# Nanobody design review: Cmr5

The target is the CRISPR type III-B/RAMP module-associated protein Cmr5 from Bacillaceae.

Target sequence: MKSLDAHYANIALQSIQELEKSDEAFKTSFGSLCHQFPSMVRLNGLRLTVAFYESKKENTAHARYLAGLKAALGVSISANDIPERGAEYRRMTEQALRASIWFKRYAEAILKCSPTSEPVREGDV

Starting nanobody, numbered sequentially rather than by an antibody scheme: QVQLQESGGGLVQAGGSLRLSCAASERTFIIPNMGWFRQGPGKEREFAAAISGYDGSTYYADSVKGRFTISRDNDKNTVYLQMNSLKPDDTAVYYCAASGYYYRSGYQDESKYDYWGQGTQVTVSS

This is the structural model for those sequences.
């Protein structure tokens, strides 16, 4: 049986590999989300973290990250569907944290994320 | 790979409206940028409209501004083109296009789109 980590790694790679051609502003934003997600889950819990990411209204780095996470977990998740507690919630949270580590690893390796970059001005062409 | 399929083309009278759809299949993740190009009889393919994967901003060729509206449904990986006040000059094959990565400018540049549909015919009679 293939491990959950092998599955999570494959999904994270698929999500991030094609983003390498993206401009630096997107790669920086997405890389930051990959680094922050596990910490936000540990601090605020999975449900509130997902709700925060879902609150972004546009096709953003947040939406892309959640699509990857949902694919890795194999379930249609939203903040409204995630229980606040119980065994299922704890299992989902553990799986999300394990998957998020692979997104973080690939963001570092493929997107070459730096801790701080001078932002590209909006509207520059 | 991303497979794009257009629909909604057809024959319409001048002044009428059509709504084009383009569904992406075999795609797990949200498609970054999507757009529409068109090729009229005897003409080169030209940009019509695009919608940004960054913030949902929309971009239009001058010839369609105010008449066409692009939108998308990320849950369905589908882009739409609402075409109002159609003119005979809008007669063309309309192509859906999509990118595999994120960028903030150059939406009219065909080289920035990795995937293309087969096209759907729109014919506007006078």
């Amino acid at each position: 049986m293939k491990s959950l980590d092998a599955h999570y790694a494959n999904i994270a790679l698929q999500s991030i590999q094609e983003l390498e051609k993206s401009d630096e502003a997107f790669k920086t934003s997405f890389g930051s989300l990959c680094h922050q997600f596990p910490s936000m889950v540990r601090l605020n819990g999975l449900r509130l973290t997902v709700a925060f990411y879902e609150s972004k209204k546009e096709n953003t780095a947040h939406a892309r990250y959640l699509a990857g996470l949902k694919a890795a977990l194999g379930v249609s998740i939203s903040a409204n569907d995630i229980p606040e507690r119980g065994a299922e919630y704890r299992r989902m949270t553990e799986q999300a944290l394990r998957a998020s580590i692979w997104f973080k690893r690939y963001a570092e390796a493929i997107l070459k994320c730096s801790p701080t970059s001078e932002p590209v001005r909006e509207g520059d062409v | 790979q991303v497979q794009l399929q257009e629909s909604g083309g057809g024959l319409v009278q001048a002044g009428g409206s059509l709504r084009l759809s383009c569904a992406a299949s075999e795609r797990t993740f949200i498609i970054p940028n999507m757009g529409w190009f068109r090729q009229g009889p005897g003409k080169e393919r030209e940009f019509a409209a695009a919608i940004s994967g960054y913030d949902g901003s929309t971009y239009y060729a001058d010839s369609v501004k105010g008449r066409f509206t692009i939108s998308r449904d990320n849950d369905k990986n589908t882009v739409y083109l609402q075409m109002n006040s159609l003119k005979p000059d809008d007669t063309a094959v309309y192509y859906c296009a999509a990118s595999g990565y994120y960028y903030r400018s150059g939406y009219q540049d065909e080289s920035k789109y990795d995937y293309w549909g087969q096209g759907t015919q729109v014919t506007v009679s006078s």

All structures and binding effects here are model predictions, and experiments might show something different.

## Step 1: Ile30Leu + Pro32Ser + Tyr101Arg

In the binder's CDR1, Ile30 rests against target Ala63 and Ala67 and hydrogen-bonds through its backbone to target Arg64, which binder Pro32 only grazes. In CDR3, Tyr101 lies against target Lys21 and Ser22. The combination is expected to hurt badly, and the starting design remains the incumbent. The variant cannot be placed reliably, and no single mutation can yet be blamed.

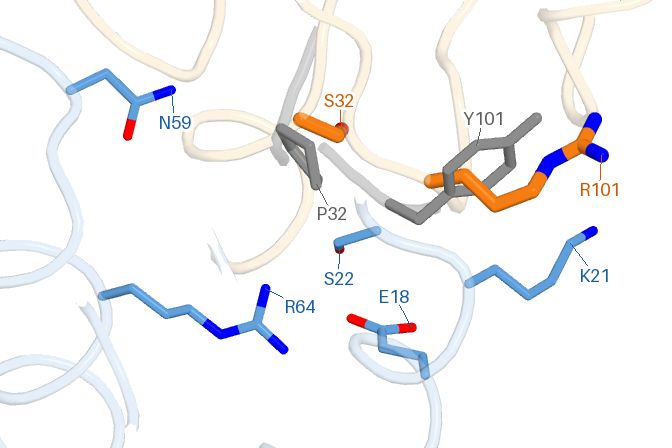
Tyr101Arg and Pro32Ser on the earlier pose near target Lys21, Ser22 and Arg64, with old side chains gray, new ones orange and target residues blue. The close-ups each come from a single predicted structure, whose polar contacts are dashed; the description keeps to bonds found in a majority of the models.

## Step 2: Pro32Ser + Tyr101Arg

This step keeps binder Ile30, changing only the proline near target Arg64 and the tyrosine against target Lys21 and Ser22. Again the mutations are expected to hurt greatly and are dropped. The pose is uncertain even without Ile30Leu, which points to one or both of this pair.

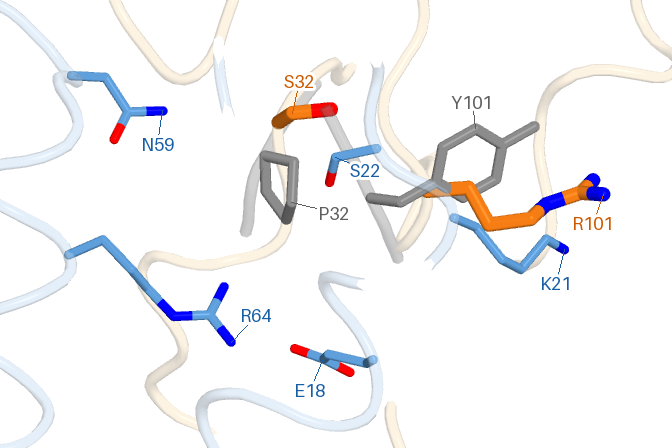
Pro32Ser and Tyr101Arg on the earlier pose, with target Glu18, Lys21, Ser22 and Arg64.

## Step 3: Thr28Leu + Phe29His + Tyr102Val + Arg104Leu

Binder Thr28 skims target Ala71, while Phe29 nestles among target Ile11, Gln14, Ser15, Arg64 and Gly68. Binder Tyr102 contacts target Leu19 and Phe26, with backbone bonds to Ser22 and Asp23, and binder Arg104 forms a salt bridge with that aspartate. The set is expected to hurt severely and is discarded. No dependable pose emerges, plausibly because aromatic packing and a charge pair are disturbed together.

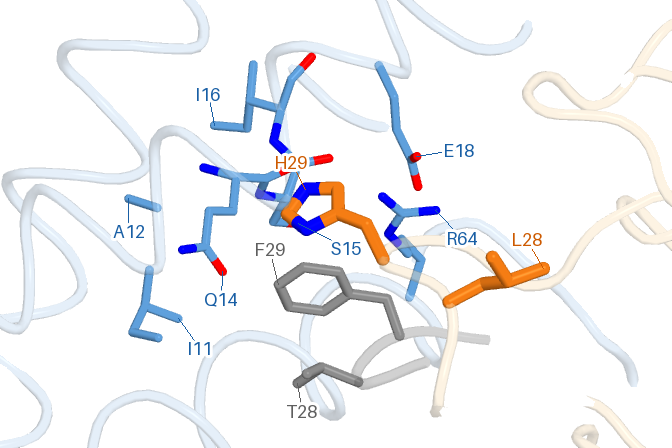
Phe29His and Thr28Leu on the earlier pose, near target Ile11, Gln14, Ser15 and Arg64.

## Step 4: Ile30Leu + Pro32Ser

Only CDR1 changes, at the isoleucine against target Ala63 and Ala67 and the proline at the edge of target Arg64. This pair is expected to help and becomes the incumbent.

Binder Leu30 keeps the old contacts and also leans on target Arg64, while Ser32 makes no lasting contact. The binder's Gly100 backbone gains a bond to Arg64. Binder Arg27 loses both its salt bridge to target Glu18 and its unfavorable closeness to Arg64, though binder Asp114 now approaches the like-charged Glu18. Removing proline may let the loop settle differently. The comparison with step 1 implicates Tyr101Arg in that loss.

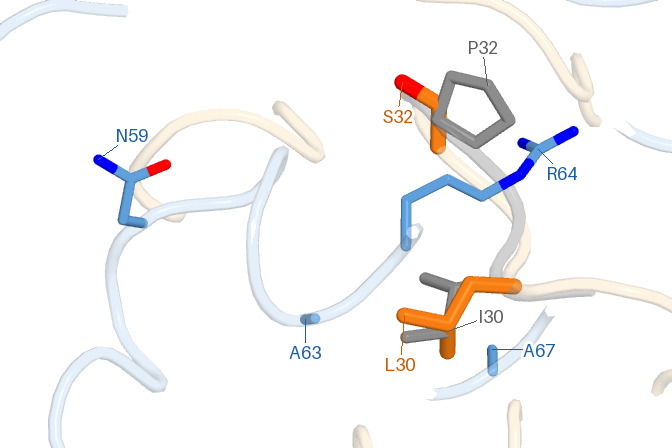
Ile30Leu and Pro32Ser beside target Ala63, Arg64 and Ala67.

## Step 5: Gly53Leu

Gly53, in the binder's CDR2, has only a glancing contact with target Thr60. Leucine here is expected to hurt a great deal, so glycine stays. The model offers no trustworthy pose, and the contacts do not explain why.

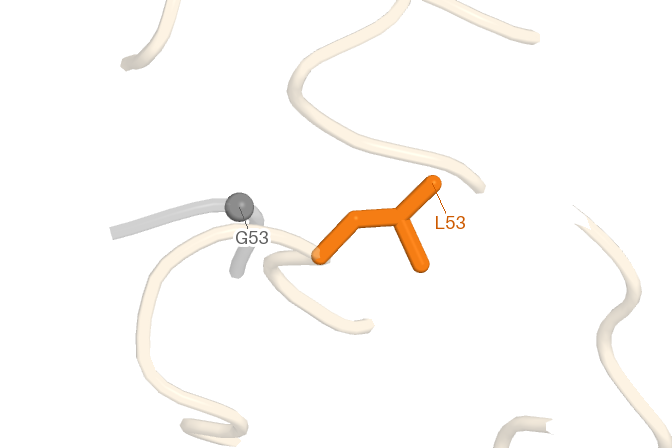
Gly53Leu on the earlier pose, with no target residue close enough to draw.

## Step 6: Phe29Tyr + Tyr54Phe + Gly100Arg

Binder Phe29 sits against target Ile11, Gln14, Ser15 and Gly68, and Tyr54 bonds to target Asp23 while touching Phe26. The backbone of binder Gly100 bonds to target Arg64. Together the mutations are expected to hurt heavily, and the incumbent stands. With no reliable pose, the possible causes include a hydroxyl added at 29, one removed at 54 and a positive charge near target Arg64.

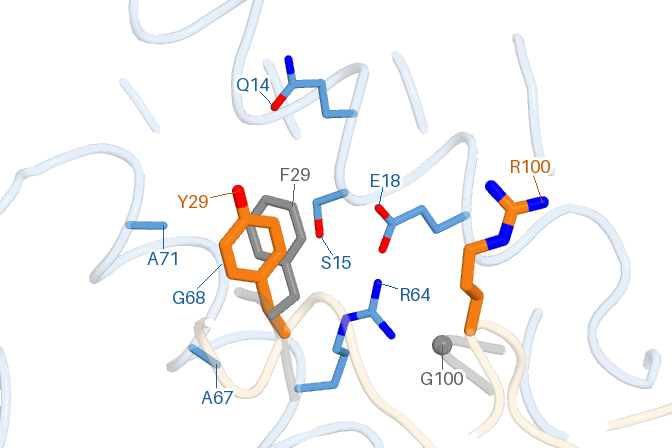
Phe29Tyr and Gly100Arg with target Gln14, Ser15, Glu18 and Arg64.

## Step 7: Phe29Lys

This mutation alone replaces the binder ring lying against target Ile11, Gln14, Ser15 and Gly68. It is expected to hurt sharply and is not kept. The binder's placement becomes uncertain, suggesting that a flexible, charged chain cannot replace a broad hydrophobic face on this uncharged helical patch.

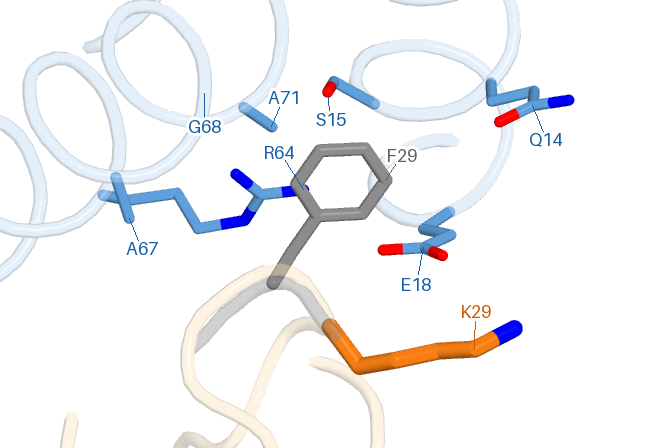
Phe29Lys near target Gln14, Ser15, Ala67 and Gly68.

## Step 8: Gly53Phe + Tyr54Pro + Tyr101Ser + Tyr102Gly

Binder Gly53 brushes target Thr60, Tyr54 meets target Asp23 and Phe26, and Tyr101 lies along target Lys21 and Ser22. Binder Tyr102 reaches target Leu19, Phe26 and Thr60, with backbone bonds to Ser22 and Asp23. These mutations are expected to hurt badly and are set aside. No convincing pose remains, perhaps because so much aromatic contact surface disappears.

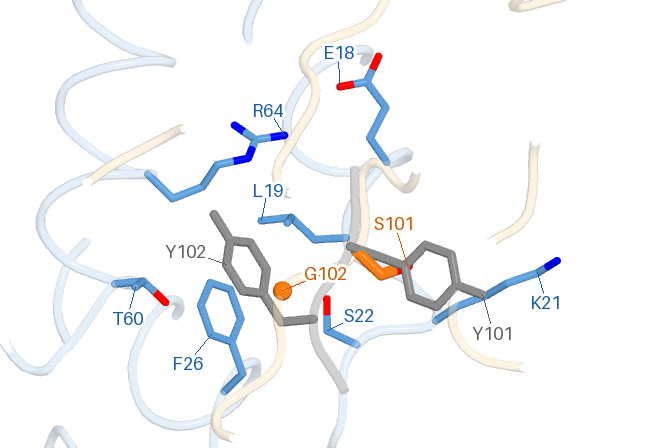
Tyr102Gly and Tyr101Ser with target Leu19, Lys21, Ser22 and Phe26.

## Step 9: Arg104Lys

Arg104 in the binder's CDR3 makes a salt bridge to target Asp23. The switch to lysine is expected to help, giving a new incumbent.

Lys104 bonds to target Asp23 through its backbone instead, so the salt bridge appears dispensable. In CDR1, Arg27 gains a hydrogen bond to target Gln14 and Phe29 reaches target Ala67, while Leu30 gives up its packing against target Ala63, Arg64 and Ala67. The benefit may come from this wider adjustment, since the local contact does not account for it.

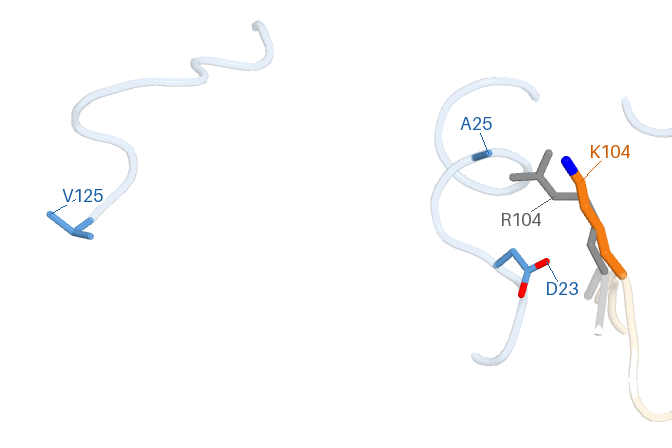
Arg104Lys near target Asp23, Ala25 and Val125.

## Step 10: Gln108Asp + Asp114Asn

Binder Gln108 has no persistent contact, whereas Asp114 pairs with target Lys21 and sits near the like-charged target Glu18. The mutations are expected to hurt considerably, and neither is adopted. The pose is unreliable. Losing the salt bridge could matter in this background, but so could the new charge at 108.

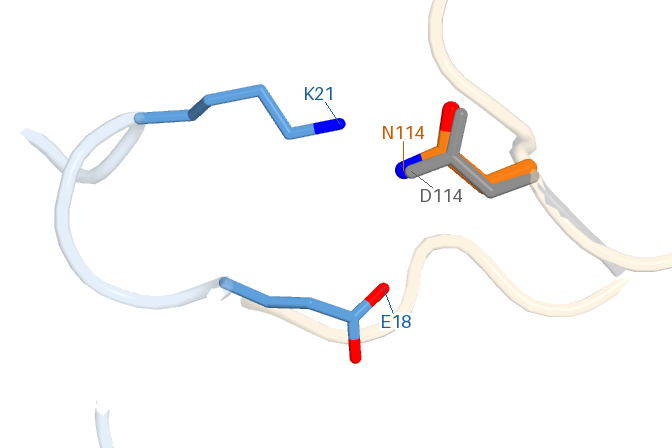
Asp114Asn on the earlier pose, with target Glu18 and Lys21.

## Step 11: Tyr101Arg

The binder tyrosine against target Lys21 and Ser22 now changes by itself. Arginine is expected to hurt greatly, leaving the incumbent unchanged. As in steps 1 and 2, no credible pose results. With the surrounding loops as they are, a positive charge may be a poor substitute for a ring beside target Lys21.

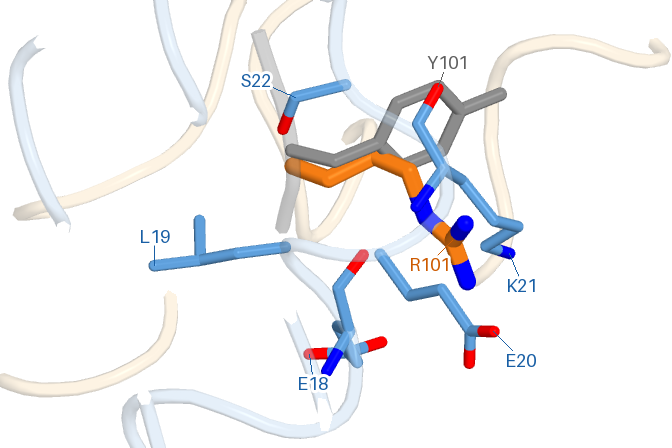
Tyr101Arg on the earlier pose, near target Glu18, Lys21 and Ser22.

## Step 12: Phe29Ile + Leu30Phe + Tyr54Phe + Tyr115Glu

Binder Phe29 covers target Ile11, Gln14, Ser15, Ala67 and Ala71, while Leu30 touches target Gln14 and makes a backbone bond to Arg64. Binder Tyr54 bonds through its backbone to target Thr60, and Tyr115 touches and hydrogen-bonds to target Glu18. This set is expected to hurt severely and is rejected.

The pose shifts, and binder Ile29 and Glu115 make no stable contact. Binder Phe30 meets target Ala67 and Lys70, and Phe54 meets target Leu19, Phe26, Thr60 and Arg64, but the backbone bonds from binder positions 30 and 100 to Arg64 vanish. Losing the ring at 29 and bringing an acid toward target Glu18 may both contribute.

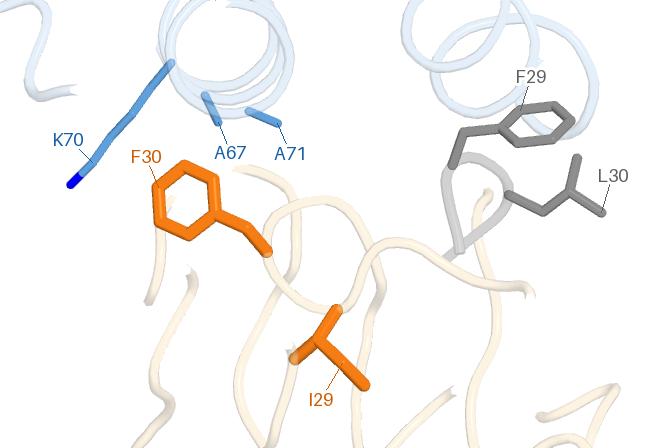
Phe29Ile and Leu30Phe, with the old binder laid onto the new pose, near target Ala67, Lys70 and Ala71.

## Step 13: Gly53Trp + Tyr101Arg + Tyr103Ser

Binder Gly53 lightly touches target Thr60, Tyr101 rests on target Lys21 and Ser22, and Tyr103 grazes target Asp23. The trio is expected to help and takes over as the incumbent.

Binder Ser103 hydrogen-bonds to target Asp23. Binder Arg101 lies against target Lys21 despite their like charges and makes a main-chain bond with target Glu18. Binder Ser32 gains a bond to target Arg64, and Tyr54 reaches target Ala63. In exchange, binder Asp114 loses its salt bridge and Tyr102 leaves target Leu19 and Arg64.

Trp53 has no consistent target contact, yet shows that bulk alone cannot explain step 5. The accompanying mutations may reshape the loops to accommodate Arg101, though neither is tested separately.

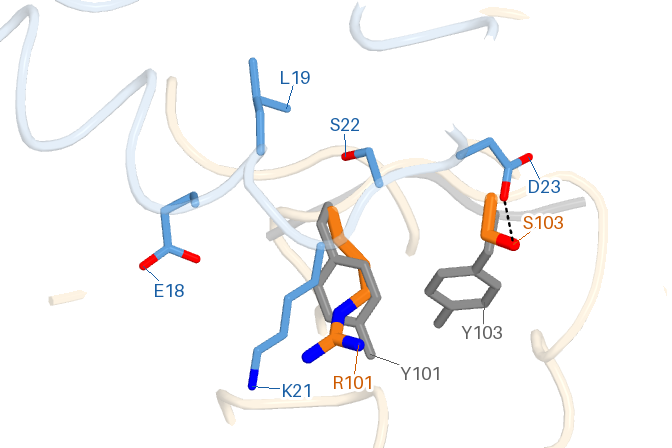
Tyr101Arg and Tyr103Ser with target Glu18, Lys21, Ser22 and Asp23.

## Step 14: Arg27Ser + Ser32His

Binder Arg27 touches and hydrogen-bonds to target Gln14, and Ser32 bonds to target Arg64. Changing both is expected to hurt a great deal, so the incumbent holds.

Binder Ser27 makes no lasting contact, and His32 presses against target Phe26 and Arg64 without the hydrogen bond. Bonds from binder Asp55, Arg101 and Ser103 to target Thr60, Glu18 and Asp23, respectively, also go. The larger histidine may displace neighboring loops, but its effect cannot be separated from that of Arg27Ser.

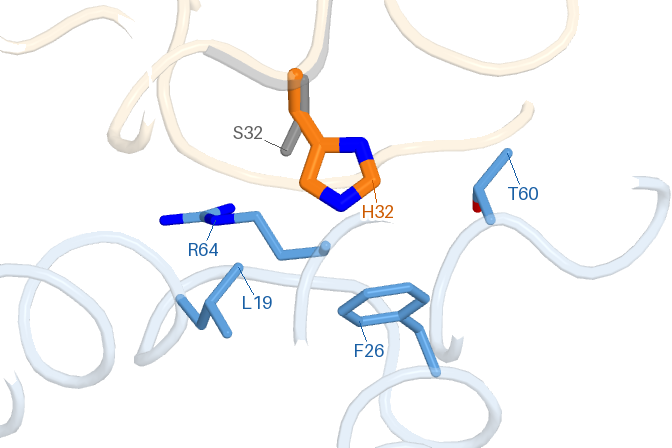
Ser32His among target Leu19, Phe26, Thr60 and Arg64.

## Step 15: Leu30Glu + Tyr54Lys + Arg101Met

Binder Leu30 contacts target Gln14 and Glu18, Tyr54 lies across target Thr60, Ala63 and Arg64, and Arg101 adjoins target Lys21 and bonds to the Glu18 backbone. The mutations are expected to hurt heavily and go no further. The pose cannot be trusted. Repulsion is a plausible cause, since the new glutamate could face target Glu18 and the new lysine target Arg64.

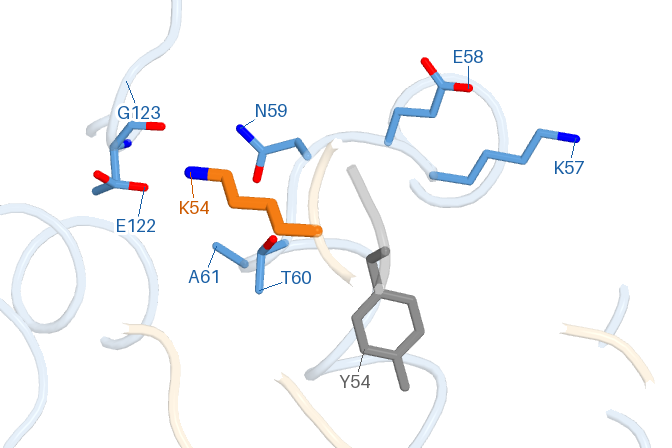
Tyr54Lys on the earlier pose, near target Lys57, Glu58, Asn59 and Thr60.

## Step 16: Asn33Ile + Ser52Gly + Gly100Ala + Asp114Asn

Binder Asn33 has no regular contact, and Ser52 skims target Thr60. Binder Gly100 makes a backbone bond to target Arg64, and Asp114 sits near target Glu18. This combination is expected to help and becomes the incumbent.

Binder Ala100 keeps the backbone bond and adds contact with target Glu18, although binder Leu30, Arg101 and Tyr115 lose interactions with that residue. Binder Ile33 and Gly52 do not engage the target steadily. Asn114 removes a like-charge pairing, and unlike in step 10, there is no salt bridge left to sacrifice. That relief and the added methyl group are plausible contributors, but neither is isolated.

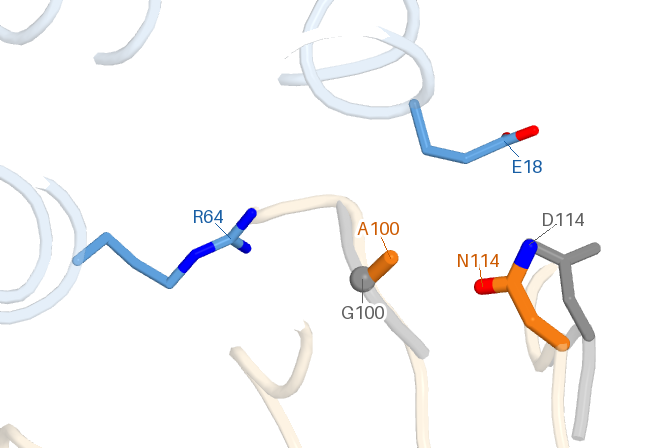
Gly100Ala and Asp114Asn with target Glu18 and Arg64.

## Step 17: Ile31Thr + Ser32Asp + Tyr54Val

Binder Ile31 brushes target Arg64, Ser32 hydrogen-bonds to it, and Tyr54 spans target Thr60, Ala63 and Arg64. The set is expected to hurt badly and is not retained. No reliable pose forms, even though aspartate could in principle pair with the arginine. Valine may be too short to replace the ring.

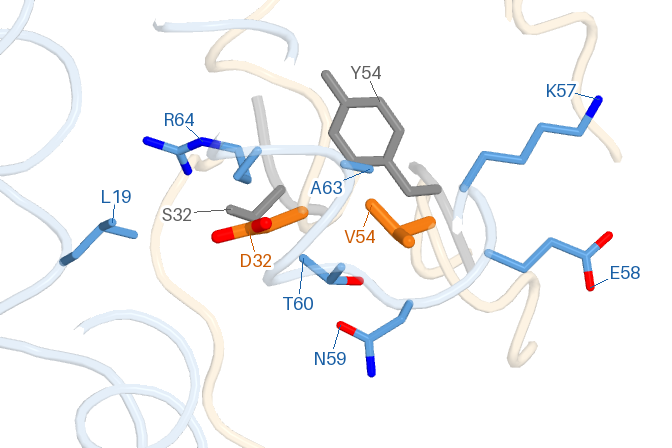
Tyr54Val and Ser32Asp on the earlier pose, near target Thr60, Ala63 and Arg64.

## The resulting design

The best design is the step 16 incumbent, which also carries the mutations from steps 4, 9 and 13. Its interface is confidently modelled, and it is predicted to bind far better than the starting nanobody.

Final sequence: QVQLQESGGGLVQAGGSLRLSCAASERTFLISIMGWFRQGPGKEREFAAAIGWYDGSTYYADSVKGRFTISRDNDKNTVYLQMNSLKPDDTAVYYCAASARYSKSGYQDESKYNYWGQGTQVTVSS

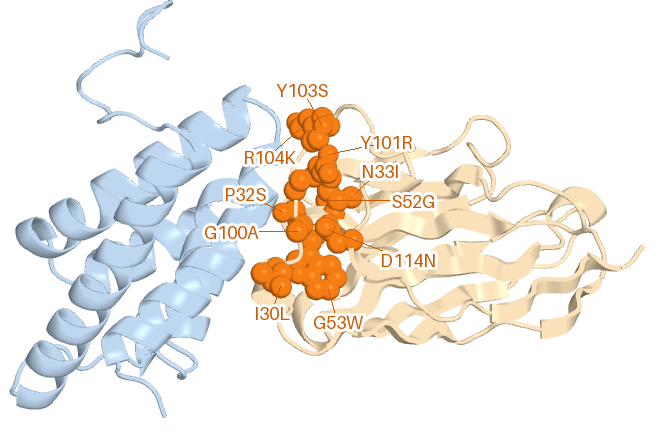
The whole final complex, with the target pale blue, the binder pale orange and side chains that differ from the start as orange spheres.

## What the predictions favor against Cmr5

The predictions favor phenylalanine at binder position 29, covering target Ile11, Gln14, Ser15, Ala67, Gly68 and Ala71. They also favor keeping binder Tyr54 against target Thr60, Ala63 and Arg64, and binder Tyr102 against target Phe26 and Thr60. Every variant replacing one of these rings fares far worse, though only Phe29Lys is tested alone.

Target Arg64 is a hydrogen-bonding hub, served by the binder backbone at 29, 30 and 100 and by a small polar serine at 32. Target Ser22 and Asp23 anchor CDR3 through the backbone of binder Tyr102, with Asp23 also bonding to binder Ser103 and the Lys104 backbone. Binder Arg27 and Asp55 add bonds to target Gln14 and Thr60. Near target Glu18, the favored binder residues are a small alanine at 100 and a neutral asparagine at 114.

The results argue against charge at binder position 29 and, less directly, against acids facing target Glu18 or new positive charges beside target Arg64. Binder Arg101, Trp53 and Asn114 are best kept with their accompanying mutations, since each is favored only in combination.